The target is a putative methylmalonyl-CoA epimerase, or possibly one domain of it.

Target sequence: MNQIDHIAIAVFSIQKTARTFSNLFNWEFSDIEVLPNQGVKVSFASLGDLHIELIEPMSDHSTLHTFLIKRGEGLHHIALKSGDIQADLSQLGELGMQLIQKGAQNGANGKRIAFISPKETSGVLIELCEPLKGEKQEDA

Starting nanobody, numbered sequentially along the chain: EVQLQASGGGLVQAGGSLRLSCAASRSISDFDALGWYRQAPGKQRELVASIFDDDRTIYPDSVKGRFAISRDNAENTVYLQMNSLKPEDTAVYYCNTQKDGVFEFWGQGTQVTVSS

Predicted starting complex, target first:
Amino acid sequence: MNQIDHIAIAVFSIQKTARTFSNLFNWEFSDIEVLPNQGVKVSFASLGDLHIELIEPMSDHSTLHTFLIKRGEGLHHIALKSGDIQADLSQLGELGMQLIQKGAQNGANGKRIAFISPKETSGVLIELCEPLKGEKQEDA
Amino acid sequence: EVQLQASGGGLVQAGGSLRLSCAASRSISDFDALGWYRQAPGKQRELVASIFDDDRTIYPDSVKGRFAISRDNAENTVYLQMNSLKPEDTAVYYCNTQKDGVFEFWGQGTQVTVSS
């Protein structure tokens, strides 16, 4: 858990924000992926090994929409690479972290993910992100 | 983890009223939003009412003016008052809580049946 997989930015419109970042920084964003179980749409831009993720709510009653109404557009979470998400969740539990979710769930690009409550991480929402089976692990 | 227990459903005549309750296993003041959803056979689950931690509320047009969401922080309970019920309101009703922009918890449903 010592490498960043992506930094996520909550937005009202992926299309508008992706155009802005492409115009300013020449970033190229992926096709939009819909994650119905999380109530969001996502798009990624690669900056070397690090990705910028744009996340957009699918509806006005998704949890992400609640975040946007209360906090506005901006940084949403930091995702850390996890080589074994179940082991990492178990280790965090042993260190006294209160885990709100039972375990990992499916995220973008078929990756397994889990969120950690920001209560014990200074208000920073942390995601653990396990790469797809067979992905490169030379950085681990 | 949050456990949610919805109750108060039943059979009611058109034009009647019901009050649904959803008891939470921990303080409801900890959540950013509390909500009621419903799902009729063969249809997608839809929002019925939401209340934020600042007491703002959201209702779809189909229920606005007829349904009212409220909460009692001392009882850890969220309510849905349903008035002027129509057969189209027949569905399983679910309560839901949301926290930290990513966490969402669902209760078991309670059946509401509105006869004509």
């Amino acid at each position: 858990m010592n490498q960043i997989d992506h930094i996520a930015i909550a937005v009202f419109s992926i299309q508008k924000t992706a155009r802005t970042f492409s115009n300013l920084f020449n970033w190229e964003f992926s096709d939009i992926e819909v994650l119905p179980n999380q109530g969001v749409k996502v798009s990624f831009a690669s900056l070397g090994d690090l990705h910028i993720e744009l996340i957009e709510p699918m509806s006005d009653h998704s949890t992400l929409h609640t975040f946007l109404i209360k906090r506005g557009e901006g940084l949403h979470h930091i995702a850390l690479k996890s080589g074994d998400i179940q082991a990492d969740l178990s280790q965090l539990g042993e260190l006294g972290m209160q885990l709100i979710q039972k375990g990992a769930q499916n995220g973008a690009n078929g990756k397994r993910i889990a969120f950690i409550s920001p209560k014990e991480t200074s208000g920073v929402l942390i995601e653990l992100c396990e790469p797809l089976k067979g992905e490169k692990q030379e950085d681990a | 983890e949050v456990q949610l227990q919805a109750s108060g459903g039943g059979l009611v005549q058109a034009g009647g009223s019901l009050r649904l309750s959803c008891a939470a296993s921990r303080s409801i003041s900890d959540f950013d939003a509390l909500g009621w959803y419903r799902q009729a056979p063969g249809k997608q689950r839809e929002l019925v009412a939401s209340i934020f931690d600042d007491d703002r509320t959201i209702y779809p047009d189909s229920v606005k003016g007829r349904f009212a969401i409220s909460r009692d922080n001392a009882e850890n309970t969220v309510y849905l008052q349903m008035n002027s019920l129509k057969p189209e309101d027949t569905a399983v009703y679910y309560c839901n809580t949301q926290k930290d922009g990513v966490f969402e918890f669902w209760g078991q449903g309670t059946q509401v049946t509105v006869s004509s």

All structures and binding outcomes here are computational estimates, and none has been measured.

Round 1 makes the change Asp53Asn in the binder's CDR2, which is expected to hurt. It removes a negative charge at nearly constant size, but neither version settles into a reliable pose, so contacts cannot explain the result. The starting design remains the template, the best design so far, on which each round builds.

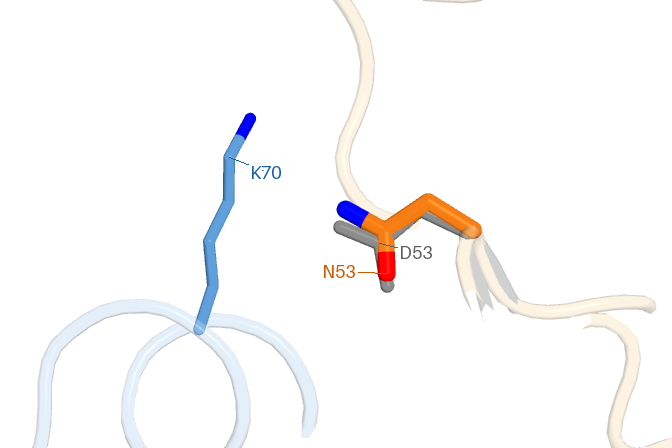
Asp53Asn near target Lys70, with the old binder laid onto the new pose; the old side chain is gray, the new one orange and target residues blue. Here and below, any dashes link polar atoms that lie close in one sampled model; only those that persist from model to model count as bonds in the text.

Round 2, Gln98His in CDR3, is predicted to be helpful. Where the glutamine design had no dependable placement, His98 lies against target Ser62, Thr63 and Thr66 and hydrogen-bonds to Thr66 and the His61 backbone. A rigid ring that both packs and hydrogen-bonds plausibly suits the polar start of this helix. His98 enters the template.

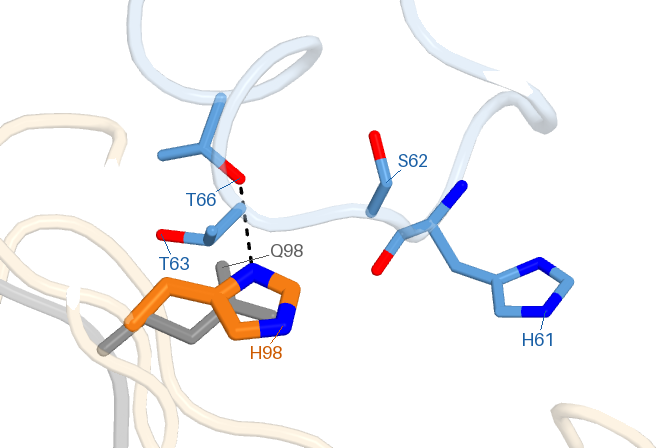
Gln98His with target His61, Ser62, Thr63 and Thr66.

In round 3, Gly101Ser + Phe103Pro in CDR3 is expected to hurt badly. The template's Gly101 grazes target Thr63, Leu64, Phe67 and His76. Its Phe103 rests on target Ile100, Gln101 and Phe115, with a backbone hydrogen bond to Thr63. The variant has no trustworthy pose. Serine may crowd the site, while proline removes an aromatic ring and a backbone NH; either could be responsible.

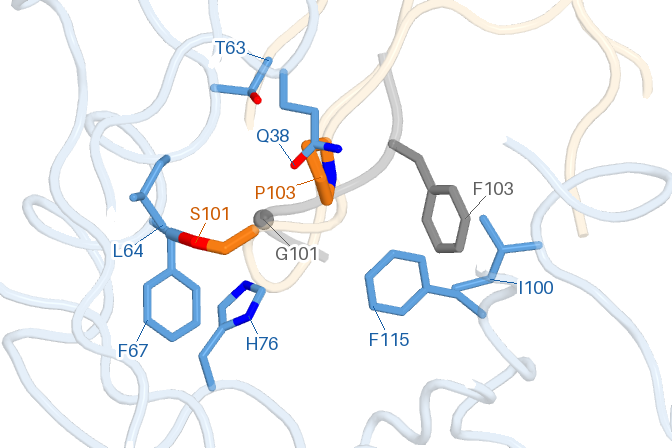
Gly101Ser + Phe103Pro with target Thr63, Leu64, Phe67, His76, Ile100 and Phe115.

Asp32Ser, in CDR1, is round 4's change and is predicted to be harmful. Asp32 lies against target Lys70 and forms a salt bridge with it. The shorter, neutral serine cannot supply that charge, which may be why the pose becomes uncertain.

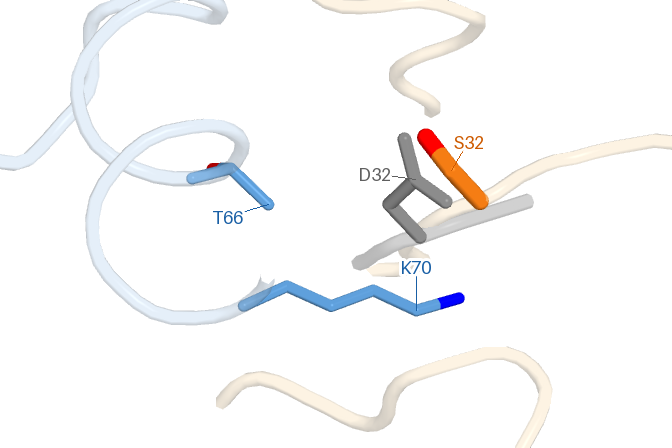
Asp32Ser with target Thr66 and Lys70.

Round 5 tries Val102Ser in CDR3, and a large reduction in affinity is expected. Valine sits against target Phe115 and Leu125, whereas the serine variant finds no clear placement. A small hydroxyl side chain probably covers this hydrophobic patch poorly.

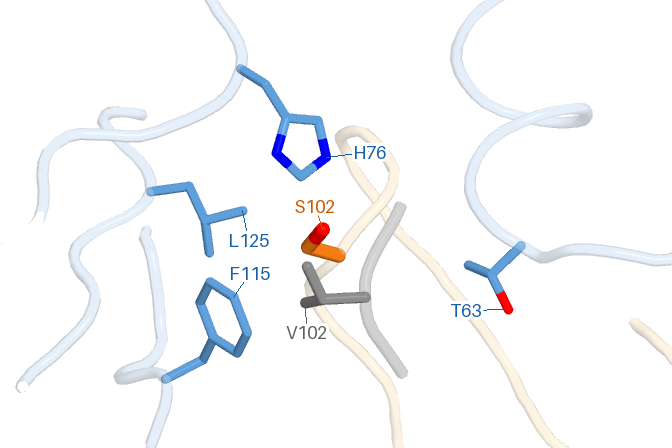
Val102Ser with target Phe115 and Leu125.

Phe52Tyr in CDR2, round 6, is predicted to be harmless, though no real gain. Phenylalanine touches target Thr66 and Ile69, while tyrosine keeps only Thr66 and its hydroxyl finds no steady partner. The template keeps Phe52.

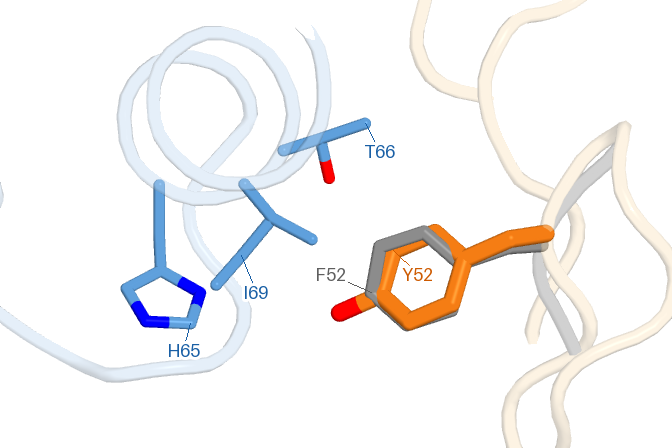
Phe52Tyr with target His65, Thr66 and Ile69.

Round 7 combines Asp53Arg + Arg56Lys in CDR2 and is expected to hurt severely. In the template, Asp53 forms a salt bridge with target Lys70 and Arg56 just brushes Ile69. The variant cannot be placed reliably. A bulky positive residue facing Lys70 is a plausible cause, but neither change is tested alone.

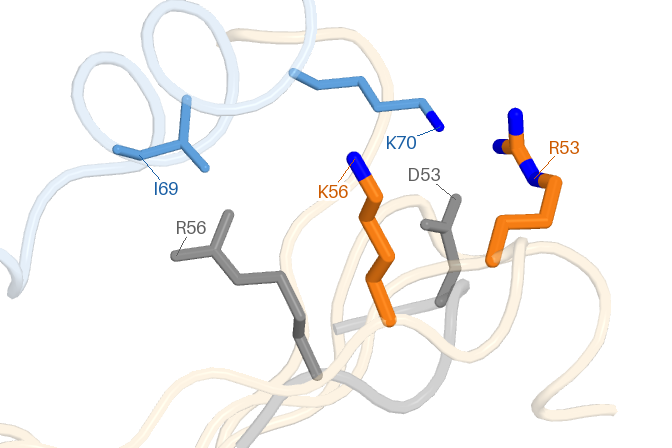
Asp53Arg + Arg56Lys with target Ile69 and Lys70.

For round 8, Asp32Tyr is predicted to be very harmful. Aspartate's packing and salt bridge with target Lys70 give way to an unresolved pose. Tyrosine, like serine, lacks the charge, and its ring may also be too large to fit beside the helix.

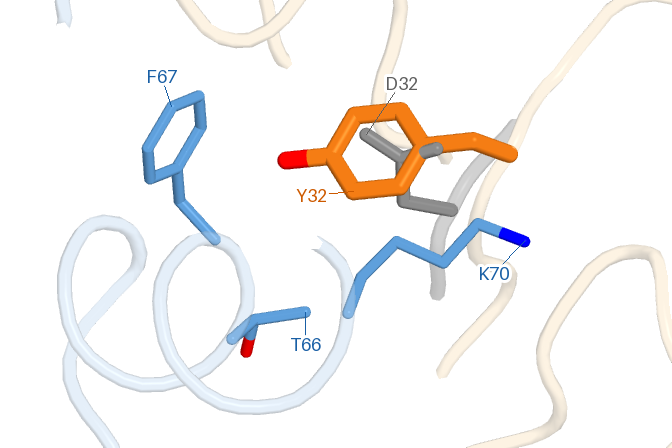
Asp32Tyr with target Thr66, Phe67 and Lys70.

Round 9, Phe52Leu + Asp53Ala, is expected to enhance affinity greatly. Leu52 keeps phenylalanine's contacts with target Thr66 and Ile69, and Ala53 still touches Lys70 without the salt bridge. Elsewhere, binder Asp30 and Gly101 gain backbone hydrogen bonds to target Lys70 and Thr63, respectively, and binder Asp32 shifts its packing from Lys70 to Phe67. The binder's His98 loses its bond to target His61, and its Lys99 leaves target Ile100.

Smaller nonpolar side chains may let the loops seat better on the helix, though the credit cannot be divided between them. Both join the template.

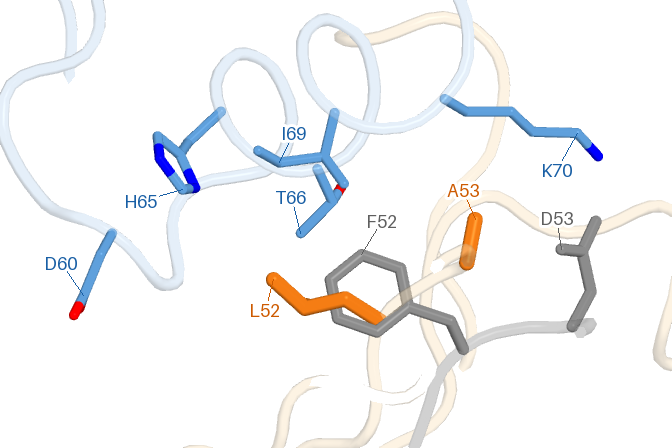
Phe52Leu + Asp53Ala with target Thr66, Ile69 and Lys70.

In round 10, Asp54Lys in CDR2 is expected to help. Asp54 lies against target Ile69; lysine makes no lasting contact, and neighboring Ala53 now reaches Ile69. The benefit may come from moving a carboxylate off a hydrophobic side chain. Lys54 is carried forward.

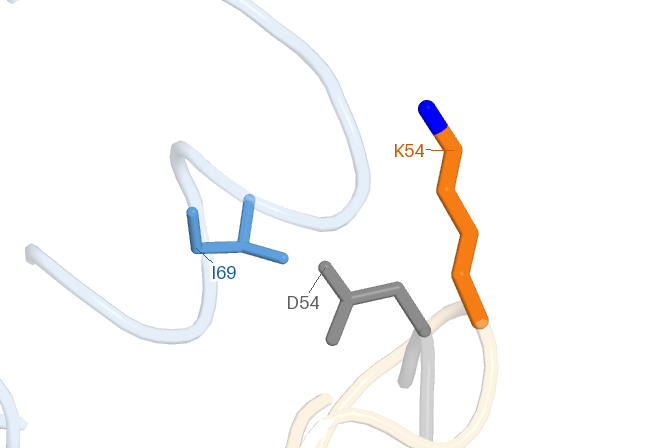
Asp54Lys with target Ile69.

Round 11 pairs Ala33Met + Asp100Tyr, in CDR1 and CDR3, and is predicted to be strongly harmful. Met33 touches target Thr66 as alanine does. Tyr100 retains aspartate's backbone hydrogen bond to target His76 and its contact with Pro118, and adds target Ile100. Binder Asp32 regains a salt bridge to Lys70, and Phe103 reaches target Gln101. However, binder Ser29, Leu47 and Leu52 lose target Lys70, His61 and Ile69, respectively, suggesting that the added bulk shifts the binder.

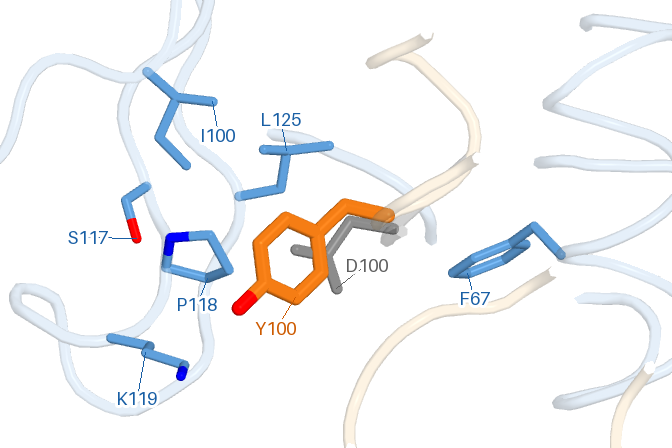
Asp100Tyr with target Phe67, Ile100, Pro118 and Leu125.

With Asp55Gly + Asp100Tyr in round 12, affinity is expected to fall sharply. Asp55, in CDR2, has no steady target contact to lose, whereas Asp100 engages target His76 and Pro118. The variant has no credible pose. Tyr100 is the suspect shared with the previous round, although glycine could also loosen CDR2.

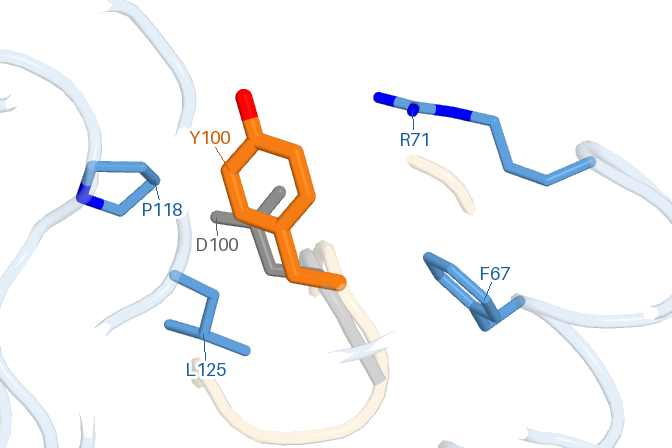
Asp100Tyr with target Phe67, Arg71, Pro118 and Leu125.

Round 13 tests Asp100Tyr alone, and it is expected to hurt badly. The pose is again uncertain, with no dependable replacement for the contacts to target His76 and Pro118. Tyrosine is thus enough to account for the previous two outcomes, perhaps through its size or the lost charge. The separate effects of Met33 and Gly55 remain unknown.

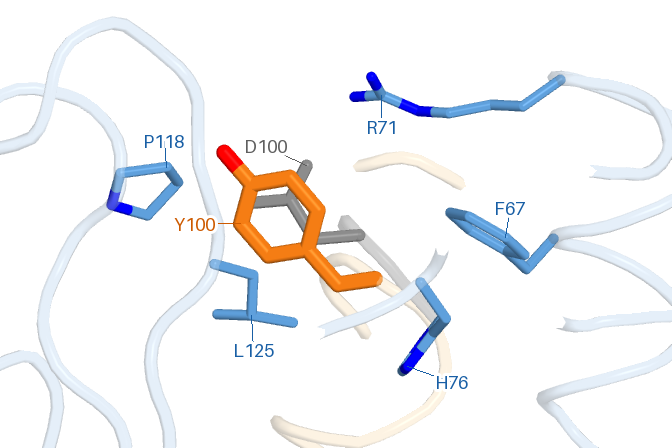
Asp100Tyr with target Phe67, Arg71, His76, Pro118 and Leu125.

Ser29Pro in CDR1, round 14, is expected to reduce affinity. Both residues make a backbone hydrogen bond to target Lys70, so the contacts do not explain the loss. Proline may restrict the loop's shape unfavorably.

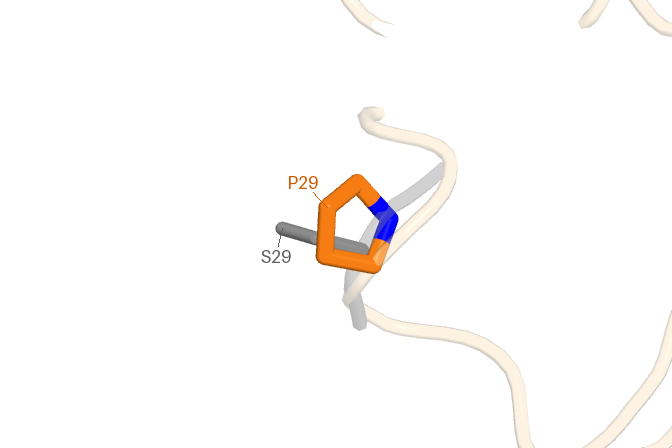
Ser29Pro, with no target residue close enough to be drawn.

Round 15 brings Ser29Glu, predicted to make little difference. The backbone bond to target Lys70 persists and the new carboxylate adds no contact, consistent with a position that binds through its main chain. The template keeps Ser29.

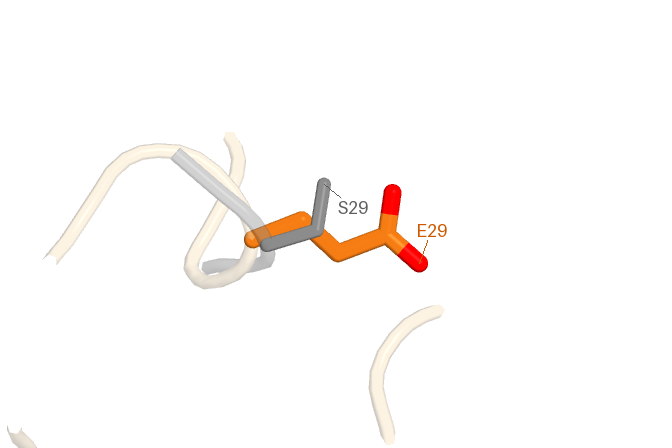
Ser29Glu, with no target residue near enough to show.

In round 16, Phe103Leu + Phe105Ile in CDR3 is predicted to be very harmful. Phe103 spans target Ile100, Phe115, Ser117 and Leu125, but leucine reaches only Ile100. Phe105 also rests on target Ile100, while isoleucine makes no steady contact. Hydrophobicity alone seems insufficient without the reach of the rings, though each change's share is unknown.

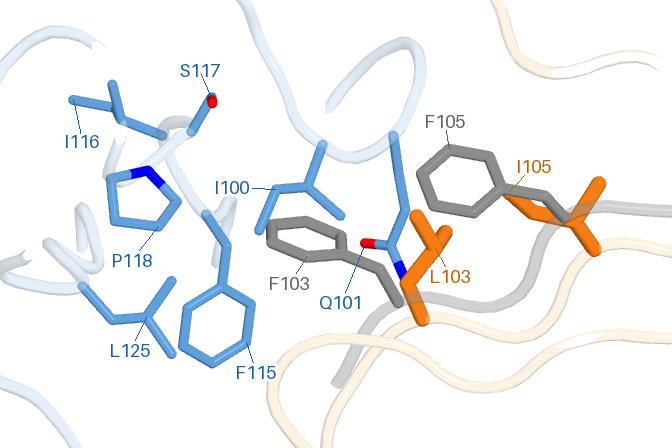
Phe103Leu + Phe105Ile with target Ile100, Phe115, Ser117 and Leu125.

Round 17's Asp32Gln is expected to hurt greatly. In this template Asp32 lies against target Thr66 and Phe67, and the glutamine variant lacks a reliable pose. Aspartate is preferred even without a steady salt bridge, so its compact shape or a looser attraction to Lys70 may be what matters.

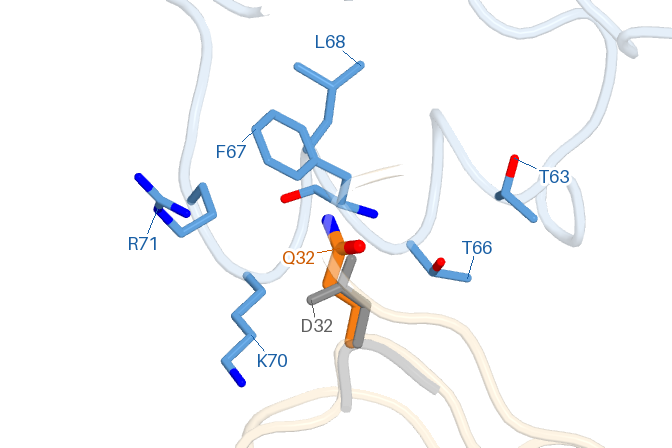
Asp32Gln, laid onto the earlier design's pose, with target Thr66, Phe67 and Lys70.

Round 18, Phe105Thr, is predicted to be harmful. Threonine loses the ring's contact with target Ile100, probably because it is too short. Binder Ser29 also loses its bond to target Lys70 and Ala53 leaves Ile69, while a regained salt bridge from Asp32 to Lys70 does not compensate.

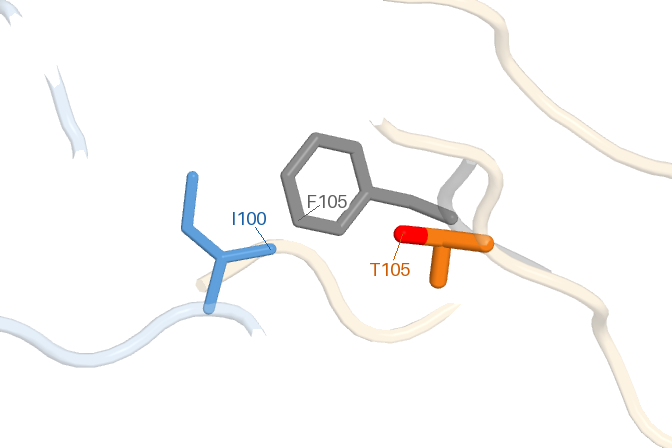
Phe105Thr with target Ile100.

The best design overall is the template from round 10, carrying Phe52Leu + Asp53Ala + Asp54Lys + Gln98His. It has a confidently modelled interface and is predicted to bind far better than the start.

Final sequence: EVQLQASGGGLVQAGGSLRLSCAASRSISDFDALGWYRQAPGKQRELVASILAKDRTIYPDSVKGRFAISRDNAENTVYLQMNSLKPEDTAVYYCNTHKDGVFEFWGQGTQVTVSS

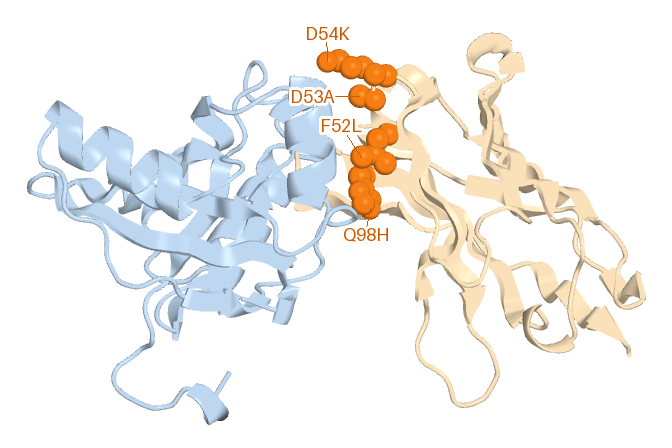
The final complex, with the target pale blue, the binder pale orange and side chains that differ from the start as orange spheres.

The predictions favor a binder that covers two areas of this target. On the helix from Thr63 to Lys70, they favor binder His98 for packing on Thr63 and hydrogen-bonding to Thr66, Asp32 against Thr66 and Phe67, and the compact nonpolar pair Leu52 and Ala53 around Ile69. Lysine, which makes no steady contact, is preferred to aspartate at binder position 54. The binder's backbone contributes too: residues 29 to 31 bond to target Lys70, Gly101 to Thr63 and Leu64, and Asp100 to nearby His76.

On the hydrophobic patch of target Ile100, Phe115 and Leu125, the predictions favor nonpolar Val102 and the aromatic rings of Phe103 and Phe105. They disfavor smaller or polar replacements at these positions, tyrosine at binder position 100, proline at 29, and serine, tyrosine or glutamine at 32. A salt bridge to target Lys70 is not expected to make up for lost packing and backbone hydrogen bonds.